Target, a polymerase nucleotidyl transferase domain-containing protein from Pseudomonadota: MNADDQPALSKSTLLRQLGVSERDIEDVCSQYGIKRLTVFGSAARGEMRPDSDVDLMIEYSMNVQPSLGDLAEARDAFMRLFGGRDVDLTTPSILRNPYRRKAIEREKRELYAA

Starting design, a 93-residue minibinder: SEKEIDKKLKELKEELKKLKEKIGELLKEIPDDPEVRTFFKEEVKDIEKQIEEAKKVSLDIKKKIVKLLEKIIKNLKKDVKKLEKAVEKKKKQ

The two are predicted to dock like this:
């Protein structure tokens, strides 16, 4: 009963866990044309370890067509923002993954929306 | 060097080819599930396209893309492992 009923982490708790401010997140998202940033995985569950990566889902504005290089640069920017911690950068296409979809939908938390 | 990065990119392409073949074999062993089939088909196709795109960029960008692709392929391997386990569970029934 106890662990299964834990409330979702608040946005402020998530930001503190990641060591970043709302402004830090907004600046990176704005720079890369990201309209929505969602965290999932261990960070969203409050289960981060020192060696955990940060699982991120990014949504671009409809008029943005990111290159593979843009994605790679965005990943690097988030890694620097999170103090060098590894980042697993995904898009909403990950929700096509039947092995991952239900868990991600249950645990995901929005960090930023334009 | 560019030769080292291009070699890594070629290795990623070969690794993906092996995964594509394994996925094809595994999908024959389970009940038809269009969602699972579509996911793997589209994921492999997307990564193939990304590897070809990576060949066309400057060295600085190519290095970053290779690291991104290594992560993507690592995640695909995890999903293939889940498919393997599903096939193995069916064979025990």
């Amino acid at each position: 009963m106890n662990a299964d009923d834990q409330p979702a982490l608040s946005k402020s708790t998530l930001l503190r866990q990641l060591g970043v401010s709302e402004r830090d997140i907004e600046d990176v998202c704005s720079q890369y044309g990201i309209k929505r940033l969602t965290v999932f995985g261990s960070a969203a569950r409050g289960e981060m370890r020192p060696d955990s990566d940060v699982d991120l889902m990014i949504e671009y504005s409809m008029n943005v067509q990111p290159s593979l290089g843009d994605l790679a640069e965005a990943r690097d920017a988030f890694m620097r923002l999170f103090g060098g911690r590894d980042v697993d950068l995904t898009t909403p296409s990950i929700l096509r993954n039947p092995y991952r979809r239900k868990a991600i939908e249950r645990e995901k938390r929005e960090l930023y929306a334009a | 060097s560019e030769k080292e990065i291009d070699k890594k990119l070629k290795e990623l392409k070969e690794e993906l080819k092996k995964l594509k073949e394994k996925i094809g074999e595994l999908l024959k062993e389970i009940p038809d599930d269009p969602e699972v089939r579509t996911f793997f088909k589209e994921e492999v196709k997307d990564i193939e396209k990304q590897i070809e795109e990576a060949k066309k960029v400057s060295l600085d960008i190519k290095k970053k893309i290779v690291k991104l692709l290594e992560k993507i392929i690592k995640n695909l391997k995890k999903d293939v492992k889940k498919l393997e386990k599903a096939v193995e569970k069916k064979k025990k029934q």

The site had two main patches. One was a target helix carrying Leu68, Gly69, Ala72 and Glu73, with the acidic Asp53, Asp86 and Asp88 nearby. The other ran from Arg96 to Arg101 and included a loop of Asn97, Pro98 and Tyr99. The binder met both with its second and third helices. All structures here were computed, and every effect on binding reflects a prediction model's assessment of the interface, not a measurement.

## Design 1

E35D and K64L together increased predicted affinity. On binder helix 3, Lys64 had formed a salt bridge with the target's Glu73. Leucine instead lay against Ala72, Glu73 and Asp76, and the binder's Ile61 also reached Glu73. On helix 2, the shorter Asp35 only grazed the target's Pro98 and Arg101, losing a salt bridge to the latter. Broader nonpolar packing probably outweighed the lost charge pairs. Both substitutions were carried forward in the running best.

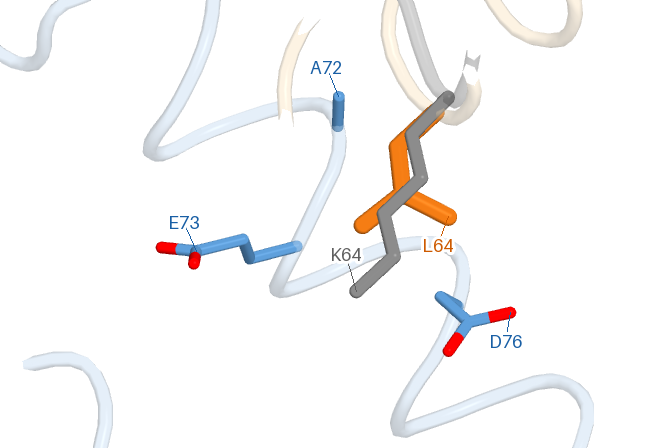
K64L beside target Ala72, Glu73 and Asp76, with the old side chain gray, the new one orange and target residues blue. These views use one predicted model apiece and draw its polar contacts as dashes; only those that persist from model to model count as bonds in the text.

## Design 2

With V36A and N75K, predicted binding was much weaker. Position 36 on binder helix 2 skimmed the target's Pro98 and Tyr99 either way. On helix 3, Asn75 had hydrogen-bonded to the target's Asp88, whereas lysine merely rested against it. Despite its complementary charge, lysine may have been too long to pair there.

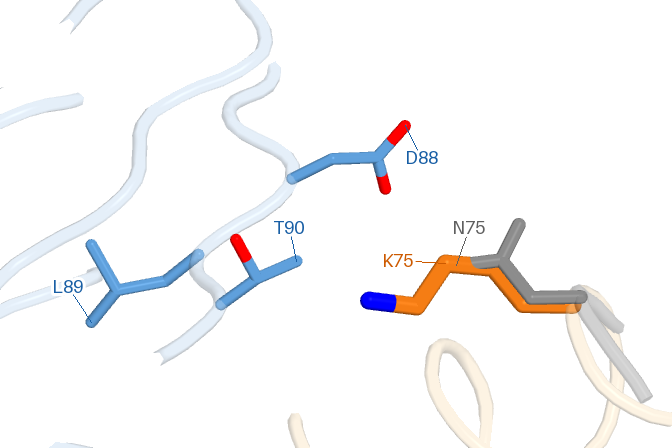
N75K with target Asp88, Leu89 and Thr90.

## Design 3

The combination of D35Y, E42D and D79N ranked worse. Binder positions 35 and 42 lost their light contacts with the target. On helix 3, Asn79 stayed against the target's Tyr99 but lacked the hydrogen bond that aspartate had made to Asn97, perhaps because an amide is a weaker acceptor than a carboxylate.

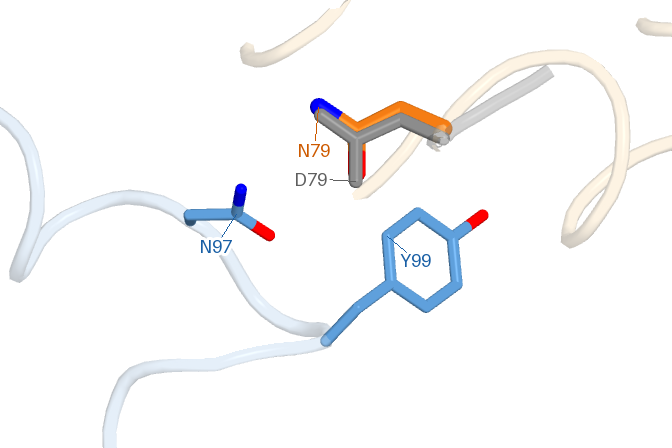
D79N with target Asn97 and Tyr99.

## Design 4

F40L and L68E made the modelled interface deteriorate sharply. On binder helix 2, leucine lost the contact that Phe40 had made with the target's Tyr99. On helix 3, the binder's Leu68 had nestled against the target's Leu71 and Ala72. Glutamate gained a salt bridge with the target's Arg75 but left Leu71, and the binder's Ile61 and Leu64 lost contacts too. A charge on this nonpolar face was probably costly, though the lost ring may have contributed.

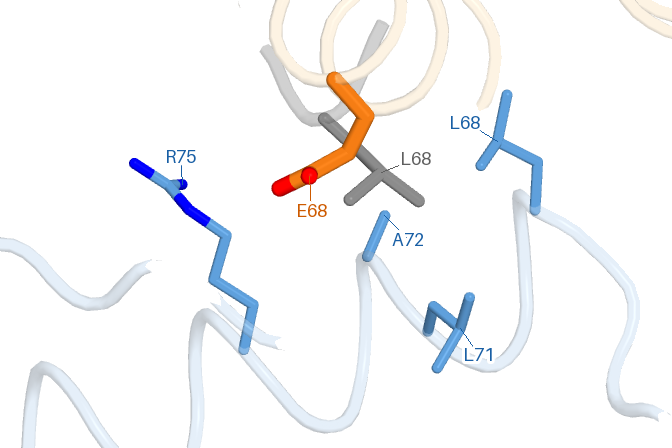
Binder L68E with target Leu68, Leu71, Ala72 and Arg75.

## Design 5

K49E and K82D left predicted affinity about the same. Binder position 49, on helix 2, lay outside the interface. On helix 3, Asp82 kept lysine's contact with the target's Tyr99 and removed a positive charge near Arg100, with no net benefit.

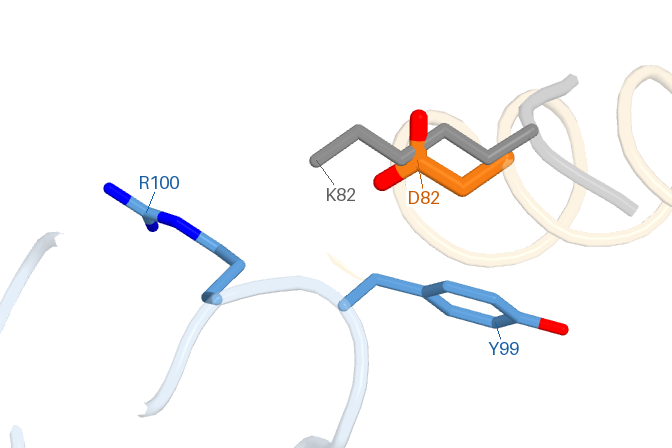
K82D with target Tyr99 and Arg100.

## Design 6

L64S with K82H was predicted to diminish binding. The binder's His82 still touched the target's Tyr99. Ser64 hydrogen-bonded to the target's Asp76 but gave up leucine's broad coverage, and the binder's Ile61 parted from Glu73. A small polar group seemed a poor exchange for that packing.

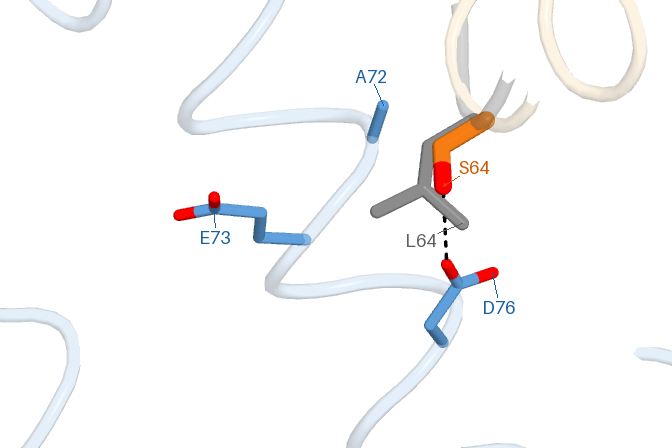
L64S with target Ala72, Glu73 and Asp76.

## Design 7

Predicted affinity fell steeply with L64R and K71T, both on binder helix 3. Arg64 only brushed the target's Ala72, Glu73 and Asp76, forming no salt bridge. Thr71, short and neutral, stayed beside the target's Asp88 but lost lysine's salt bridges to Asp53 and Asp86. Either loss could have driven the result.

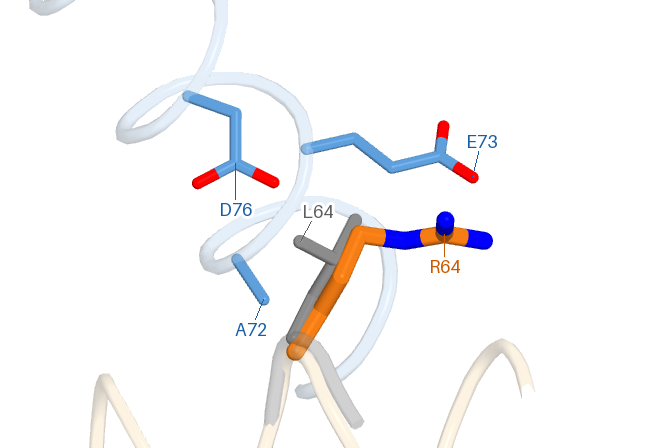
L64R with target Ala72, Glu73 and Asp76.

## Design 8

With F39Y, Q50M and V57Y, the modelled interface improved. On binder helix 2, Phe39 had lain against the target's Asn97 and Pro98. Tyrosine spanned Arg96 through Tyr99 and hydrogen-bonded to Asn97. Met50 offered the target's Leu68 a less polar partner than glutamine. In the binder loop after helix 2, Val57 had made no lasting contact, but Tyr57 reached the target's Leu68 and Gly69 and hydrogen-bonded to their backbone. The binder's Glu42 and Glu43 also engaged Arg96.

Both tyrosines combined ring packing with hydrogen bonding, a plausible source of the gain, although no substitution was tested alone. This became the running best.

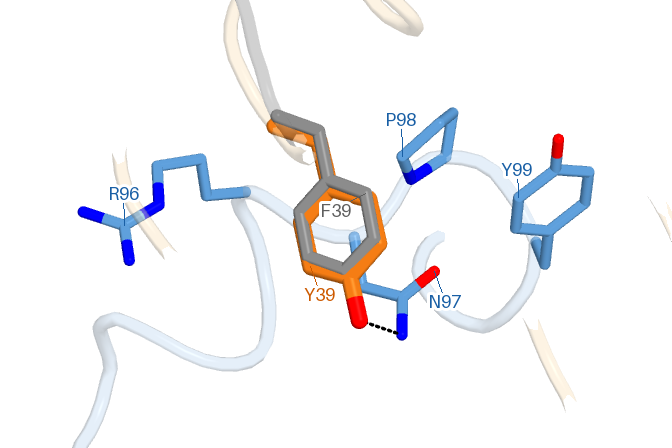
F39Y with target Arg96, Asn97, Pro98 and Tyr99.

## Design 9

E42D, E53L and I72K ranked about level with the running best. On binder helix 2, Asp42 and Leu53 drew back from the target's Arg96 and Leu68, respectively, while position 72 on helix 3 made no stable contact. The salt bridges from the binder's Asp35 to Arg101, and from Glu43 and Asp46 to Arg96, disappeared, suggesting they contributed little.

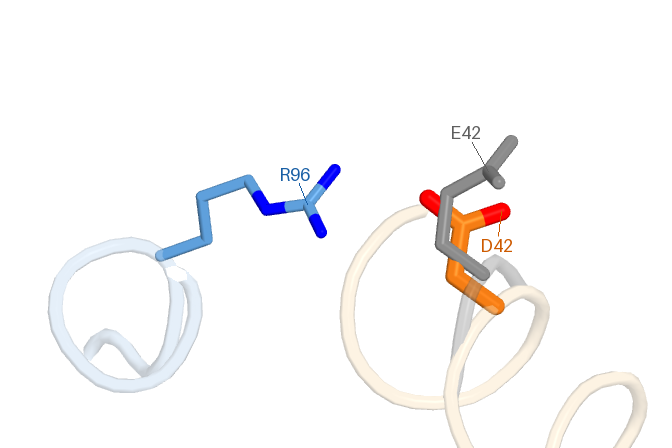
E42D with target Arg96.

## Design 10

Predicted binding held steady with V36A, T38N and K56G, all on binder helix 2. Positions 38 and 56 did not engage the target, and position 36 remained marginal. This tolerance of Ala36 pointed to N75K as the likelier problem in design 2.

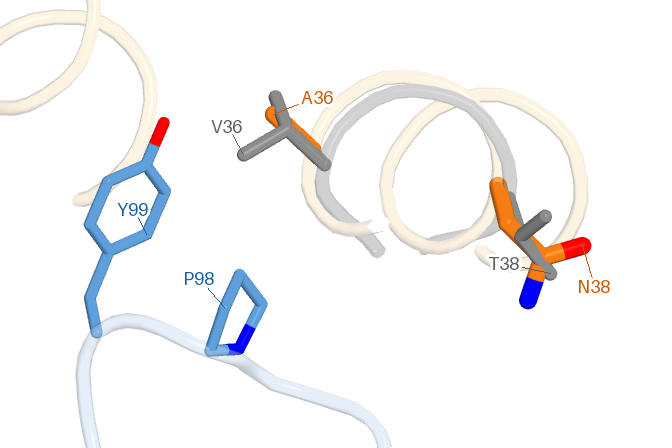
V36A and T38N near target Pro98 and Tyr99.

## Design 11

E2L, E42D and K82D made little difference to predicted affinity. Position 2, on binder helix 1, was off the interface. Asp42 left the target's Arg96, and the salt bridges to Arg96 and Arg101 vanished again. Asp82 stayed on the target's Tyr99, joined by the binder's Leu83 and Ala86, which may have compensated.

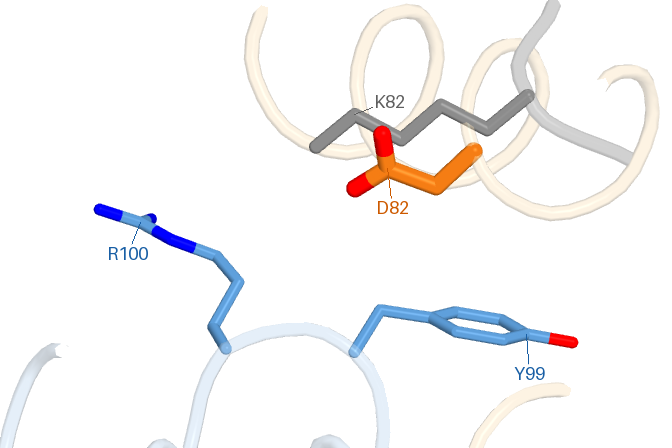
K82D beside target Tyr99 and Arg100.

## Design 12

Pairing V36A with K82D left the ranking essentially unchanged. The binder's Ala36, Asp82, Leu83 and Ala86 all met the target's Tyr99. The binder's Tyr39 lost its hydrogen bond to Asn97, so that bond was apparently dispensable here.

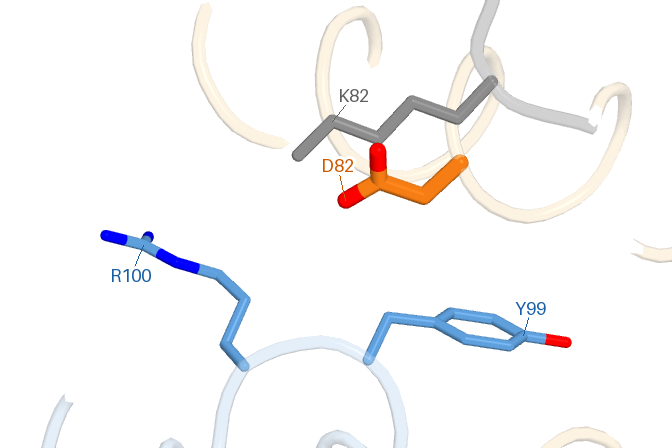
K82D near target Tyr99 and Arg100.

## Design 13

Y39N, L64V and I65K ranked far worse. The complex could not be modelled reliably, so the new contacts were unknown. The binder's Tyr39 had covered the target's Arg96 to Tyr99, while Leu64 and Ile65 had lined the target helix around Ala72. Disrupting the packing at both patches at once was the likely cause.

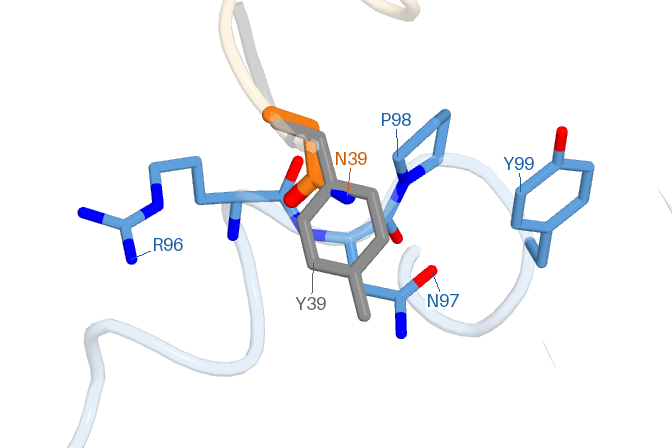
Y39N laid onto the earlier design's pose, with target Arg96, Asn97, Pro98 and Tyr99.

## Design 14

D35N, E43Q and D79R weakened predicted binding. The binder's new amides at 35 and 43 lost salt bridges to the target's Arg101 and Arg96. Arg79 lost aspartate's hydrogen bond to Asn97 and its contact with Tyr99, and the binder's Tyr39 also left Asn97. Since those salt bridges had been lost harmlessly before, suspicion fell on the bulky, positive Arg79 in an arginine-rich patch.

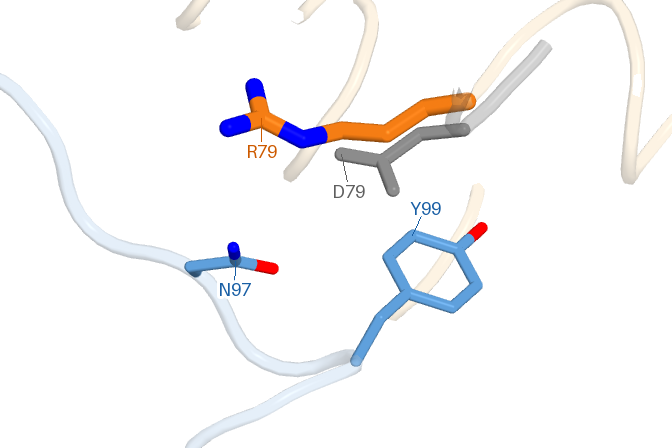
D79R with target Asn97 and Tyr99.

## Design 15

The modelled interface was no better or worse with K13E and E42D. Position 13, on binder helix 1, made no target contact. The binder's Asp42 formed a salt bridge with the target's Arg96 as Glu43 lost its own, suggesting that neighboring acids could stand in for each other.

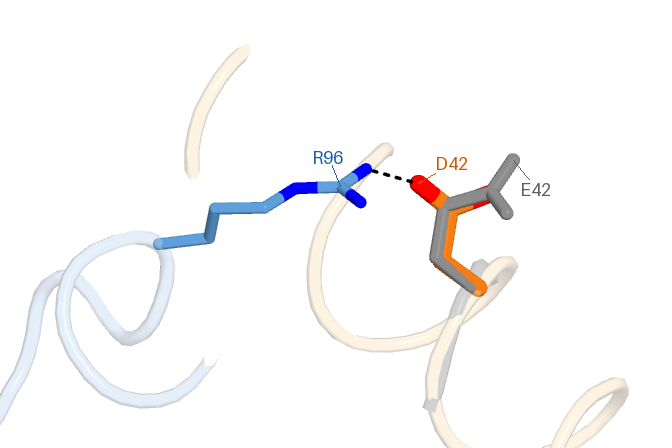
E42D beside target Arg96.

## Design 16

Predicted affinity decreased with F40N, I65L and K82R. The binder's Asn40 replaced aromatic packing against the target's Tyr99 with a hydrogen bond. Leu65 kept the target's Leu68 and Ala72 but lost Gly69. Arg82 stayed on Tyr99 with its charge near Arg100, and the binder's acids let go of Arg96. Reduced packing and charge repulsion were both plausible causes.

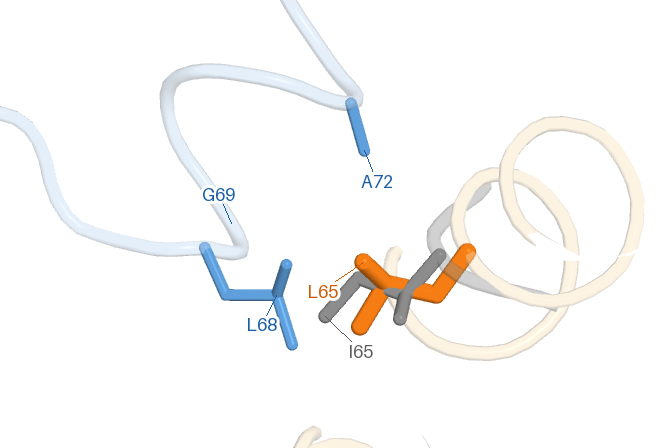
I65L with target Leu68, Gly69 and Ala72.

## Design 17

Y39N, A54I and I65V were predicted to diminish binding. The binder's Asn39 retained only the target's Asn97 and Pro98, and Val65 only Leu68. On helix 2, Ile54 lost even alanine's faint contact with the target's Leu68. As in design 13, thinner coverage of both patches probably mattered.

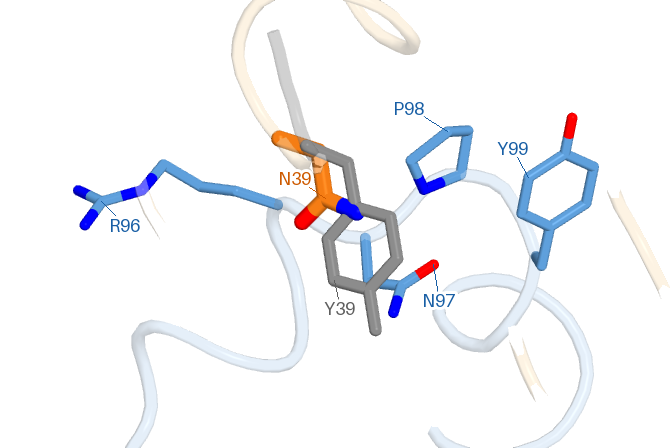
Y39N with target Arg96, Asn97, Pro98 and Tyr99.

## Design 18

D6N and I72K had no appreciable effect on predicted binding. Neither position, on binder helices 1 and 3, held a target contact before or after. The binder's Glu42 and Glu43 released the target's Arg96, and Ile65 left Gly69, without evident cost.

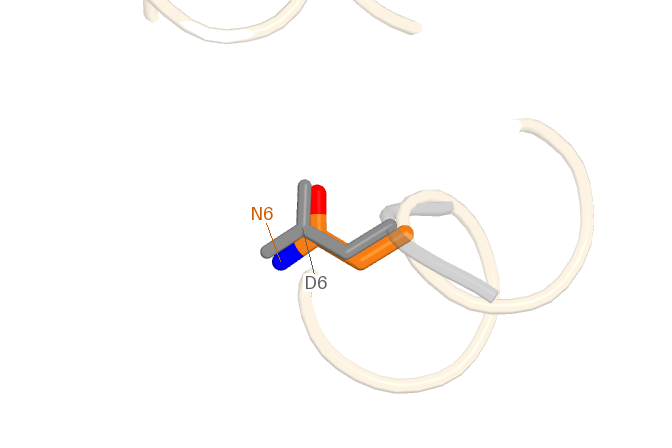
D6N, with no target residue close enough to be drawn.

## What the target wants

Design 8 was the best overall, carrying E35D, F39Y, Q50M, V57Y and K64L. It ranked better than the start, and its interface was predicted with confidence.

Final sequence: SEKEIDKKLKELKEELKKLKEKIGELLKEIPDDPDVRTYFKEEVKDIEKMIEEAKKYSLDIKKLIVKLLEKIIKNLKKDVKKLEKAVEKKKKQ

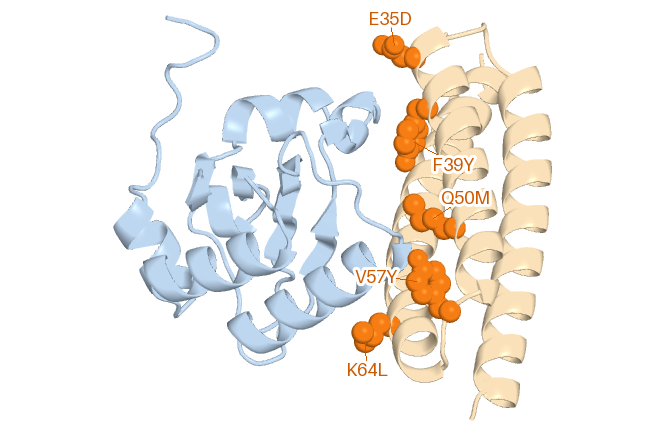
The final complex, with the target pale blue, the binder pale orange and side chains that differ from the start as orange spheres.

The predictions favored nonpolar coverage of the target helix from Leu68 to Asp76, supplied by the binder's Leu64, Ile65 and Leu68, with Met50 and Tyr57 at its beginning. Leucine at 64 was preferred even beside the target's acids. At the target's Asn97 to Tyr99 loop, they favored aromatic rings at binder positions 39 and 40.

The favored polar partners were specific: binder Lys71 for the target's Asp53 and Asp86, Asn75 for Asp88, and Asp79 for Asn97. Individual salt bridges to the target's Arg96 and Arg101 appeared expendable, and binder positions 36, 42, 72 and 82 tolerated the changes made in the neutral designs, as did the sampled positions on helix 1.

The predictions argued against shrinking the binder's aromatic rings, placing charged or small residues at 64, 65 or 68, and replacing Lys71, Asn75 or Asp79. Because substitutions always came in groups, these preferences remain inferences, but a new hydrogen bond or salt bridge generally did not appear to repay lost packing.